Mutations in a nanobody designed against a Kosmotogaceae HipA domain protein

The target was the HipA N-terminal subdomain 1 domain-containing protein from Kosmotogaceae.

Target sequence: MRKAVLYYRAEPDRKIPIGFLVFDGKHYSFEYDETALKNSETSSLIDILPFSRQTVTYSNKLFPFFSRRLPDKKRRDYHTILDRFGIRNNAELELLFVNNGRLPTDNFEITEIR

Starting nanobody, numbered sequentially along the chain: QVQLVESGGGLVQAGGSLRLSCTASGRTSSLSDMAWFRQAPGKERDRVSAIHLILGRTWYHDSVKGRFTISRDNAKNTVYLQMNSLKPEDTAVYYCAAKSSFLGDRPESYQYWGQGTQVTVSS

Structure prediction before any mutation:
């Protein structure tokens, strides 16, 4: 079982937990953090995210919100990228965690929990 | 497939202290939250304290804030409830509970329960 926290970087040195991504070896699930649902700073961010506020969101595939942060599999250097980071298995999750899933276009980051 | 075992209950004088322990076994990696509930005779089971097993965030019912402290020993899969400045109204059966979902604070949100341990505070 692999677990990660989705954070929002409200300030350069302050990040707020938003929700939890879980992979059980077969399915992905996402749930929001209860405090983030009630927090006025994060509630409007949550309104535009594609996950249920009341229940667990399940998928057989990594959710598009996360998978859009990954290198395109059609890149000619895709396997070189995997080799550079020593990735053999679970390439999507490993790639997601390499740079904390950061994009230059938003302030979300993802941190794996042991 | 998670088993919870409480210990540490007993009889104590008002103003005294007790420390409850709850040890989890089985598929504990699926757990997201552990909590202590209490139930006095004729009353509903109420959540006393909780700890978020991912974030480490703690929660306390207003009636116990400043008196009770929840903590966790990750290596032992054990949570503790340190109960100080006990009052007769703290008298109840205390239950350890756990869940795999991240939302919900009601008893029905919790999938796993211990047997309960009696705490009796005499005046």
């Amino acid at each position: 079982m692999r677990k990660a926290v989705l954070y929002y970087r409200a300030e350069p040195d302050r990040k707020i937990p938003i929700g939890f991504l879980v992979f059980d070896g077969k399915h992905y699930s996402f749930e929001y953090d209860e405090t983030a649902l009630k927090n006025s700073e994060t509630s409007s961010l949550i309104d535009i995210l594609p996950f249920s506020r009341q229940t667990v969101t399940y998928s057989n595939k990594l959710f598009p919100f996360f998978s859009r942060r990954l290198p395109d599999k059609k890149r000619r250097d895709y396997h070189t990228i995997l080799d550079r980071f020593g990735i053999r298995n679970n390439a999507e999750l490993e790639l997601l965690f390499v740079n904390n899933g950061r994009l230059p276009t938003d302030n979300f980051e993802i941190t794996e929990i042991r | 497939q998670v088993q919870l075992v409480e210990s540490g209950g007993g009889l104590v004088q008002a103003g005294g202290s007790l420390r409850l322990s709850c040890t989890a076994s089985g598929r504990t990696s699926s757990l997201s939250d552990m909590a202590w509930f209490r139930q006095a005779p004729g009353k509903e089971r109420d959540r006393v304290s909780a700890i978020h097993l991912i974030l480490g965030r703690t929660w306390y019912h207003d009636s116990v804030k400043g008196r009770f402290t929840i903590s966790r020993d990750n290596a032992k899969n054990t949570v503790y409830l340190q109960m100080n400045s006990l009052k007769p109204e703290d008298t109840a059966v205390y239950y350890c509970a756990a869940k795999s979902s991240f939302l919900g604070d009601r008893p029905e949100s919790y999938q796993y329960w211990g047997q309960g341990t009696q705490v009796t505070v005499s005046s």

All structures and effects on binding came from computed models and comparisons between them, and none was measured.

In step 1, Arg57Lys/Phe102His within the binding loops of the nanobody was predicted to disfavor binding strongly. In the starting sequence, Arg57 of CDR2 formed a salt bridge with target Asp33 and a hydrogen bond to target Thr35. Phe102 of CDR3 lay against target Phe20, Val22 and Glu31, with a backbone hydrogen bond to that glutamate. The variant could not be placed reliably on the target. Lysine lacks arginine's branched hydrogen-bonding group and histidine is more polar than phenylalanine, so either mutation could have been responsible.

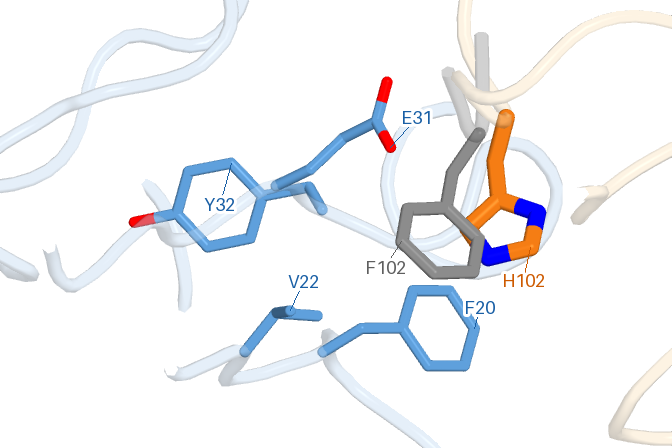
Phe102His is shown with the old side chain in gray, the new one in orange, and target Phe20, Val22, Glu31 and Tyr32 in blue. Throughout, dashed lines are the polar contacts of just the one model drawn; the text counts only contacts that most of the models share.

With Leu55Tyr in place in step 2, predicted binding was much weaker than for the parent sequence. Leu55 of CDR2 had rested against target Pro17 and Phe20, and no dependable complex emerged with tyrosine. Its larger ring and hydroxyl probably fitted this nonpolar patch poorly.

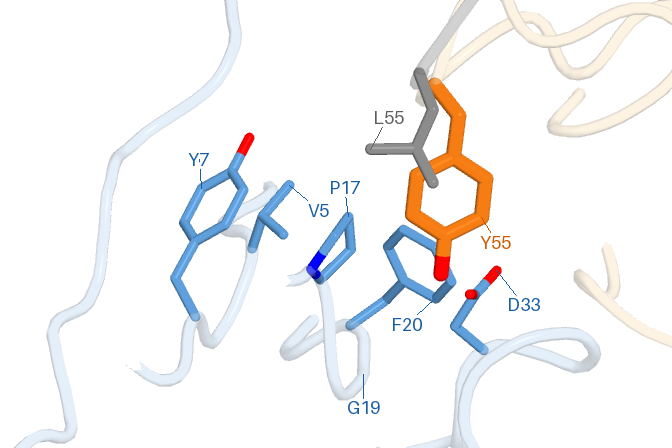
Leu55Tyr is overlaid on the parent pose near target Val5, Tyr7, Pro17 and Phe20.

The prediction for Gly104Ile in step 3 was a large loss. Gly104 of CDR3 had only grazed target Glu34, yet the variant had no well-defined binding position. That contact explained little, although the loop may need glycine's small size or backbone freedom.

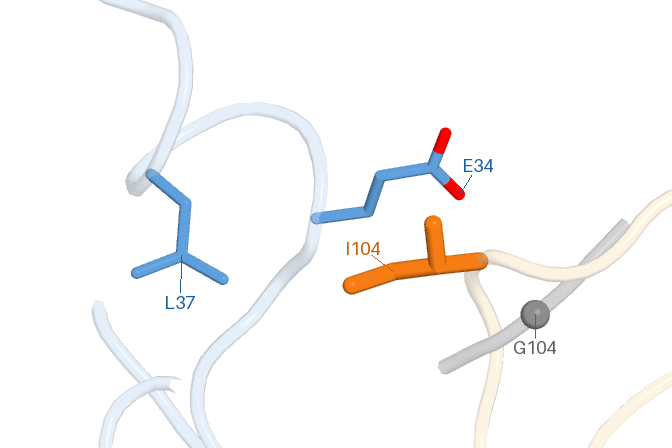
Gly104Ile is shown beside target Glu34 and Leu37.

In step 4, Arg57Leu/Phe102Lys strongly disfavored modelled binding and left the complex uncertain. Leucine could not reproduce the arginine's polar bonds to target Asp33 and Thr35, while lysine put a charge where a ring had met target Phe20 and Val22. This step did not separate the two effects.

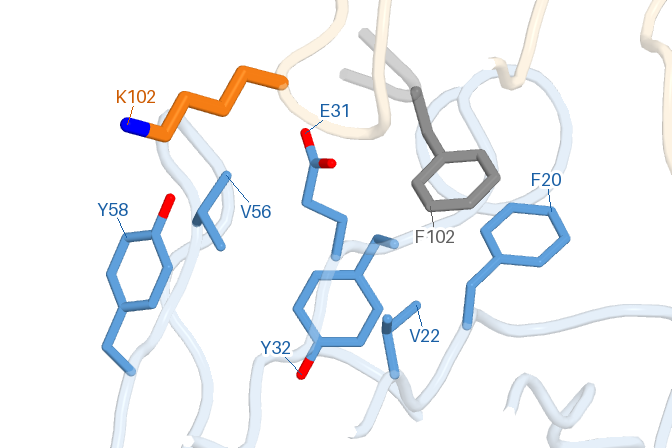
Phe102Lys is overlaid on the parent pose near target Phe20, Val22, Glu31 and Val56.

With Asp33Ser in the binder's CDR1 in step 5, predicted binding was stronger than for the parent sequence. Neither residue made a steady contact with the target. However, binder Leu103 in CDR3, which had lain against target Glu34 and Leu37, gained packing and a backbone hydrogen bond with target Glu31. The benefit was presumably indirect, perhaps because removing the charge let CDR3 settle differently. The mutation was carried forward.

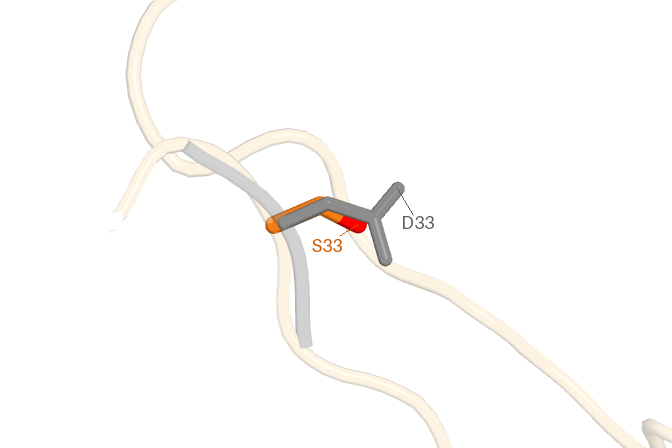
Binder Asp33Ser is shown, with no target residue close enough to be drawn.

The computed result for Phe102Lys in step 6 was a large loss. In the new parent sequence, the ring contacted target Phe20 and Glu31, and lysine alone was enough to leave no reliable complex. Any attraction to the glutamate apparently could not replace the aromatic packing.

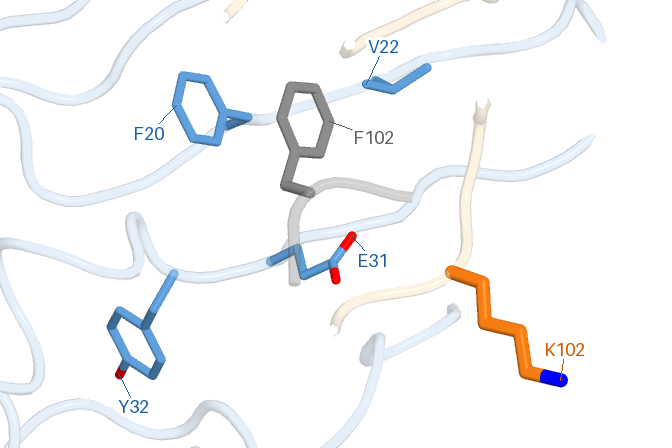
Phe102Lys is overlaid on the parent pose beside target Phe20, Val22, Glu31 and Tyr32.

In step 7, Leu55Gly/Ser101Arg was predicted to work heavily against binding. Leu55 had covered target Val5, Pro17 and Phe20, whereas Ser101 of CDR3 had only brushed target Glu31. The variant's placement was uncertain. Glycine removed a hydrophobic side chain and arginine added bulk beside binder Phe102, and either could have disturbed the fit.

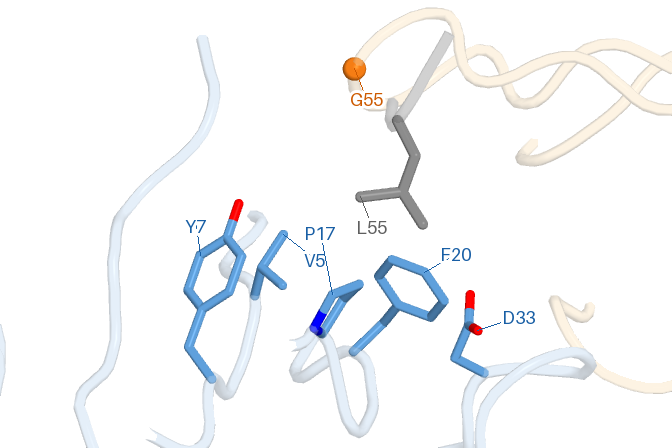
Leu55Gly is shown with target Val5, Tyr7, Pro17 and Phe20.

With Ile54Asp/Phe102Val in step 8, binding was expected to be far weaker than for the parent sequence. Ile54 of CDR2 had nestled against target Lys3, Phe20 and Ile113, so both mutated residues had been partners of target Phe20. No convincing complex remained, possibly because aspartate brought charge to a largely nonpolar surface, because valine was too short to replace the ring, or both.

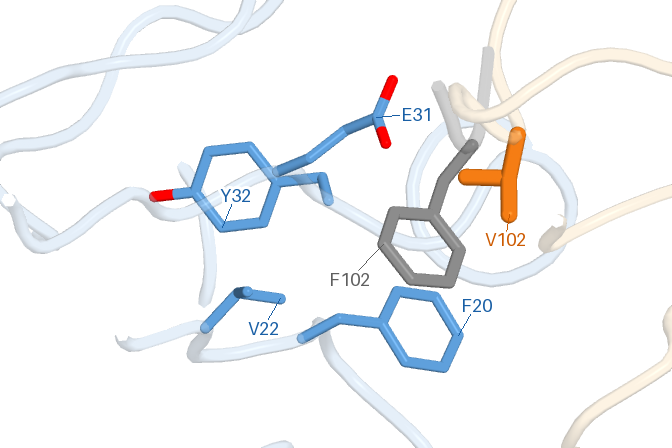
Phe102Val is shown with target Phe20, Val22, Glu31 and Tyr32.

The prediction for Leu55Tyr in step 9, now on the parent sequence carrying Ser33, was again a large loss. Leucine's contacts with target Val5, Pro17 and Phe20 gave way to an unresolved binding position. The repeated result suggested that tyrosine suited this site poorly in either background.

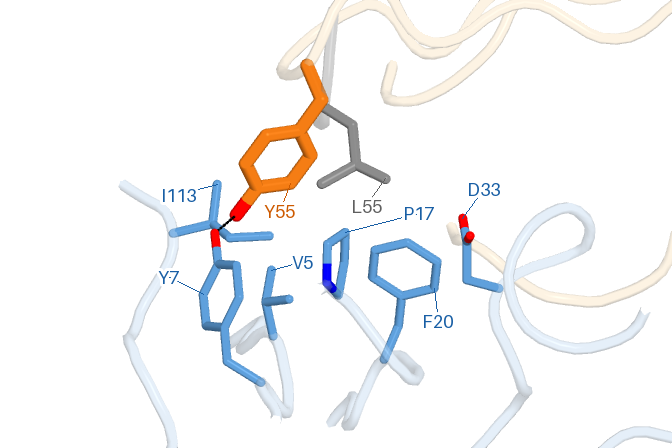
Leu55Tyr is shown among target Val5, Tyr7, Pro17, Phe20 and Ile113.

In step 10, Ser29Asp within CDR1 favored predicted binding. Both residues made a backbone hydrogen bond to target Lys3, and elsewhere binder Leu103 lost its packing against target Glu31. No new contact accounted for the improvement, although a negative charge near the lysine may have added electrostatic attraction. Asp29 joined Ser33 in the parent sequence.

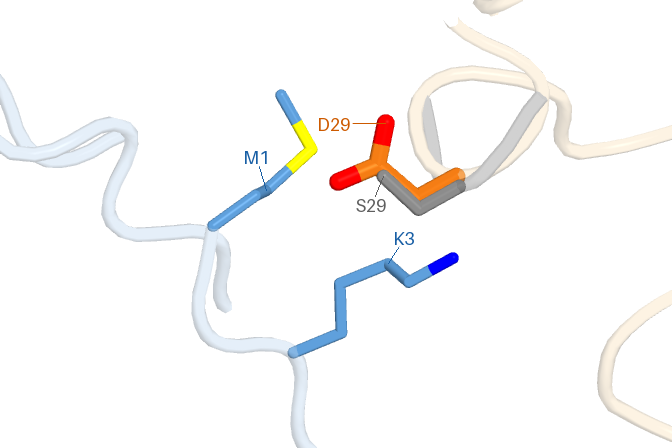
Ser29Asp is shown beside target Met1 and Lys3.

With Arg57Pro in place in step 11, modelled binding was much weaker than for the parent sequence, and the binder had no trustworthy placement. Proline could supply neither the salt bridge to target Asp33 nor the hydrogen bond to target Thr35. Its ring may also have distorted the CDR2 backbone.

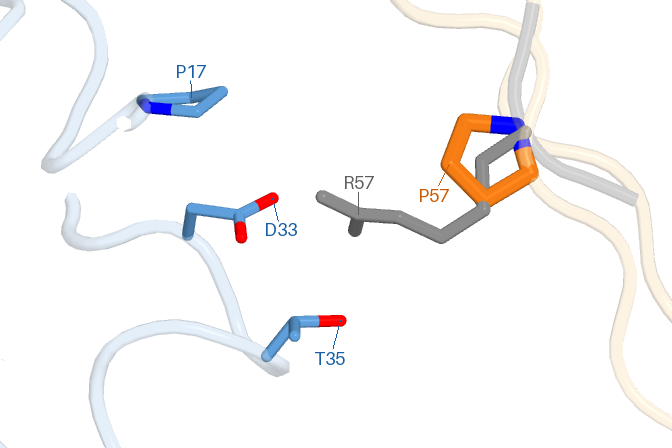
Arg57Pro is shown with target Pro17, Asp33 and Thr35.

The computed outcome for Phe102Ile in step 12 was a large loss. Isoleucine kept the packing against target Phe20 and Glu31 and the backbone hydrogen bond, but no longer reached target Val22. Binder Leu31 gained a backbone hydrogen bond to target Lys3, and binder Leu103 regained packing with target Glu31, without offsetting the loss. Hydrophobicity alone thus seemed insufficient at position 102, where the reach and flat face of the ring probably mattered.

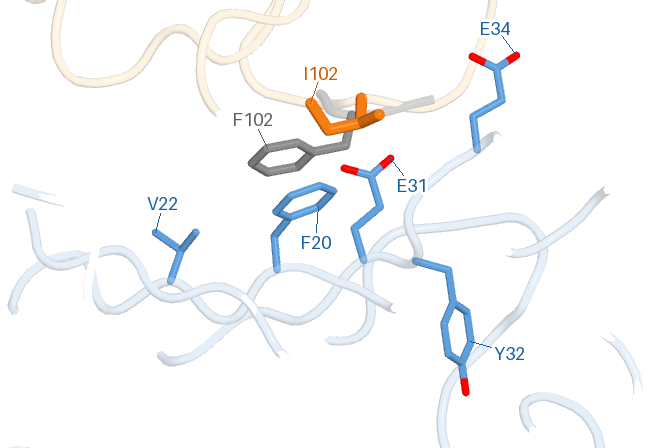
Phe102Ile is shown with target Phe20, Val22, Glu31 and Glu34.

In step 13, Leu103Val was predicted to disfavor binding sharply. Valine retained the backbone hydrogen bond to target Glu31 and the contact with target Glu34, but packed against target Glu31 and lost target Leu37. Binder Ser101 also gained a hydrogen bond to target Glu31. The longer leucine's hydrophobic contact appeared to be worth more than these additions.

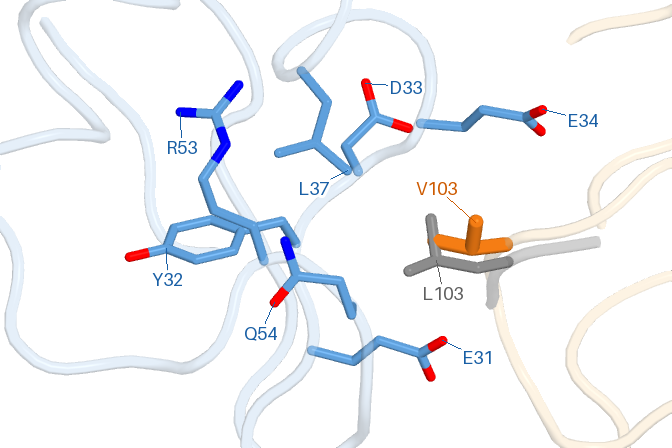
Leu103Val is shown with target residues including Glu31, Glu34 and Leu37.

With Ile54Thr in step 14, predicted binding fell far below that of the parent sequence. Isoleucine had contacted target Phe20 and Ile113, and the variant lacked a reliable bound arrangement. Threonine is similarly branched but smaller and polar, which pointed to a need for nonpolar bulk here.

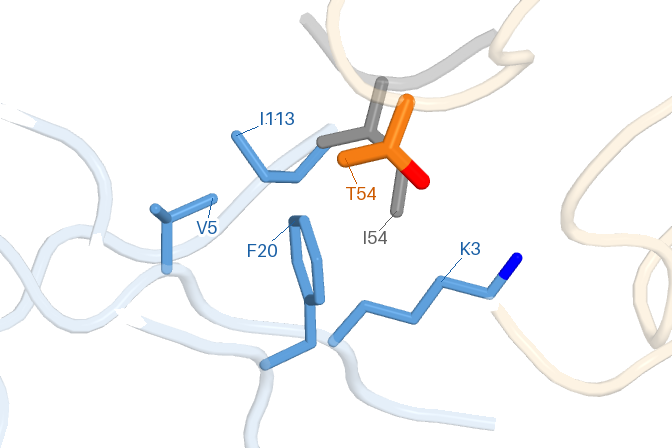
Ile54Thr is shown with target Lys3, Val5, Phe20 and Ile113.

The prediction for Leu55Val in step 15 was a large loss, with no dependable complex. Valine was probably too short to span target Val5, Pro17 and Phe20 as leucine had. Together with the tyrosine variants, this suggested a narrow tolerance for size and shape.

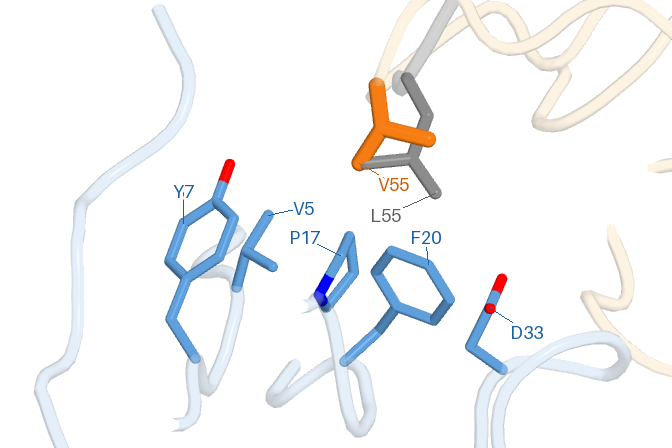
Leu55Val is shown with target Val5, Tyr7, Pro17 and Phe20.

In step 16, His52Asn/Ser101Thr within the binding loops favored predicted binding. His52 of CDR2 had leaned on target Phe20, whereas asparagine only skimmed target Phe20 and Asp33. Threonine at position 101 exchanged serine's marginal contact with target Glu31 for packing against target Val56, plausibly through its added methyl group. Binder Leu31 recovered its backbone hydrogen bond to target Lys3, and binder Leu103 again packed against target Glu31. Both mutations were kept, and neither could be credited alone.

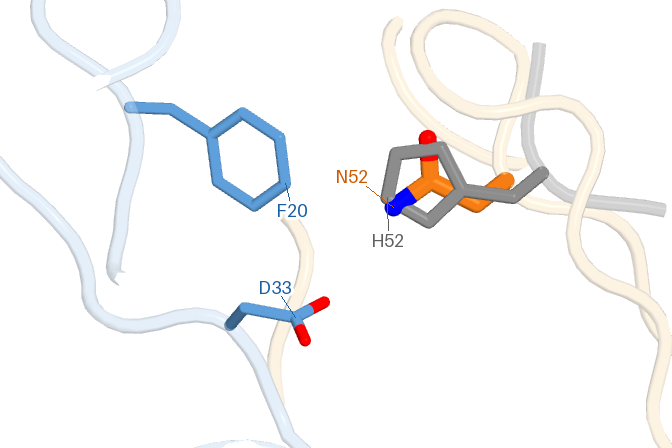
His52Asn is shown beside target Phe20 and Asp33.

The best design overall carried Ser29Asp/Asp33Ser/His52Asn/Ser101Thr. Its interface was modelled with confidence, and its predicted binding was far better than that of the starting nanobody.

Final sequence: QVQLVESGGGLVQAGGSLRLSCTASGRTDSLSSMAWFRQAPGKERDRVSAINLILGRTWYHDSVKGRFTISRDNAKNTVYLQMNSLKPEDTAVYYCAAKSTFLGDRPESYQYWGQGTQVTVSS

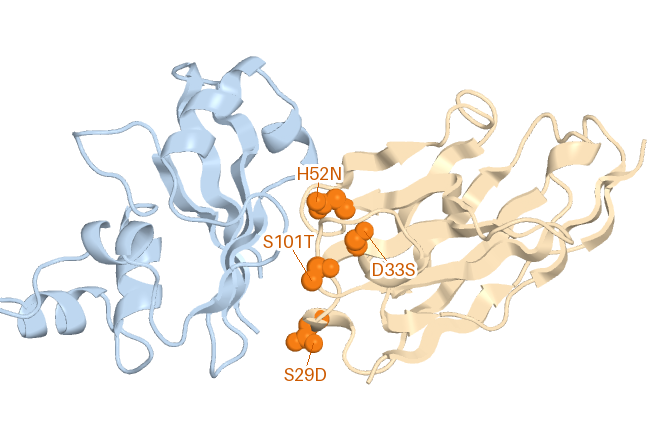
The final complex is shown with the target in pale blue, the binder in pale orange, and the side chains that differ from the start as orange spheres.

Overall, the predictions favored a binder that surrounded target Phe20 with closely fitted nonpolar side chains: isoleucine at 54, leucine at 55 and phenylalanine at 102. Beside these, they favored Leu103, long enough to reach target Leu37, and retained Arg57 against target Asp33 and Thr35, although proline was the only replacement for that arginine tested alone. Backbone hydrogen bonds tied binder positions 29 and 31 to target Lys3, and positions 102 and 103 to target Glu31. The predicted gains arose around this core, from aspartate at binder position 29, serine at 33, and asparagine at 52 paired with threonine at 101. The models argued against polar replacements at 54, larger or smaller side chains at 55, proline at 57, any tested substitute for Phe102, shortening at 103 and a bulky residue at 104.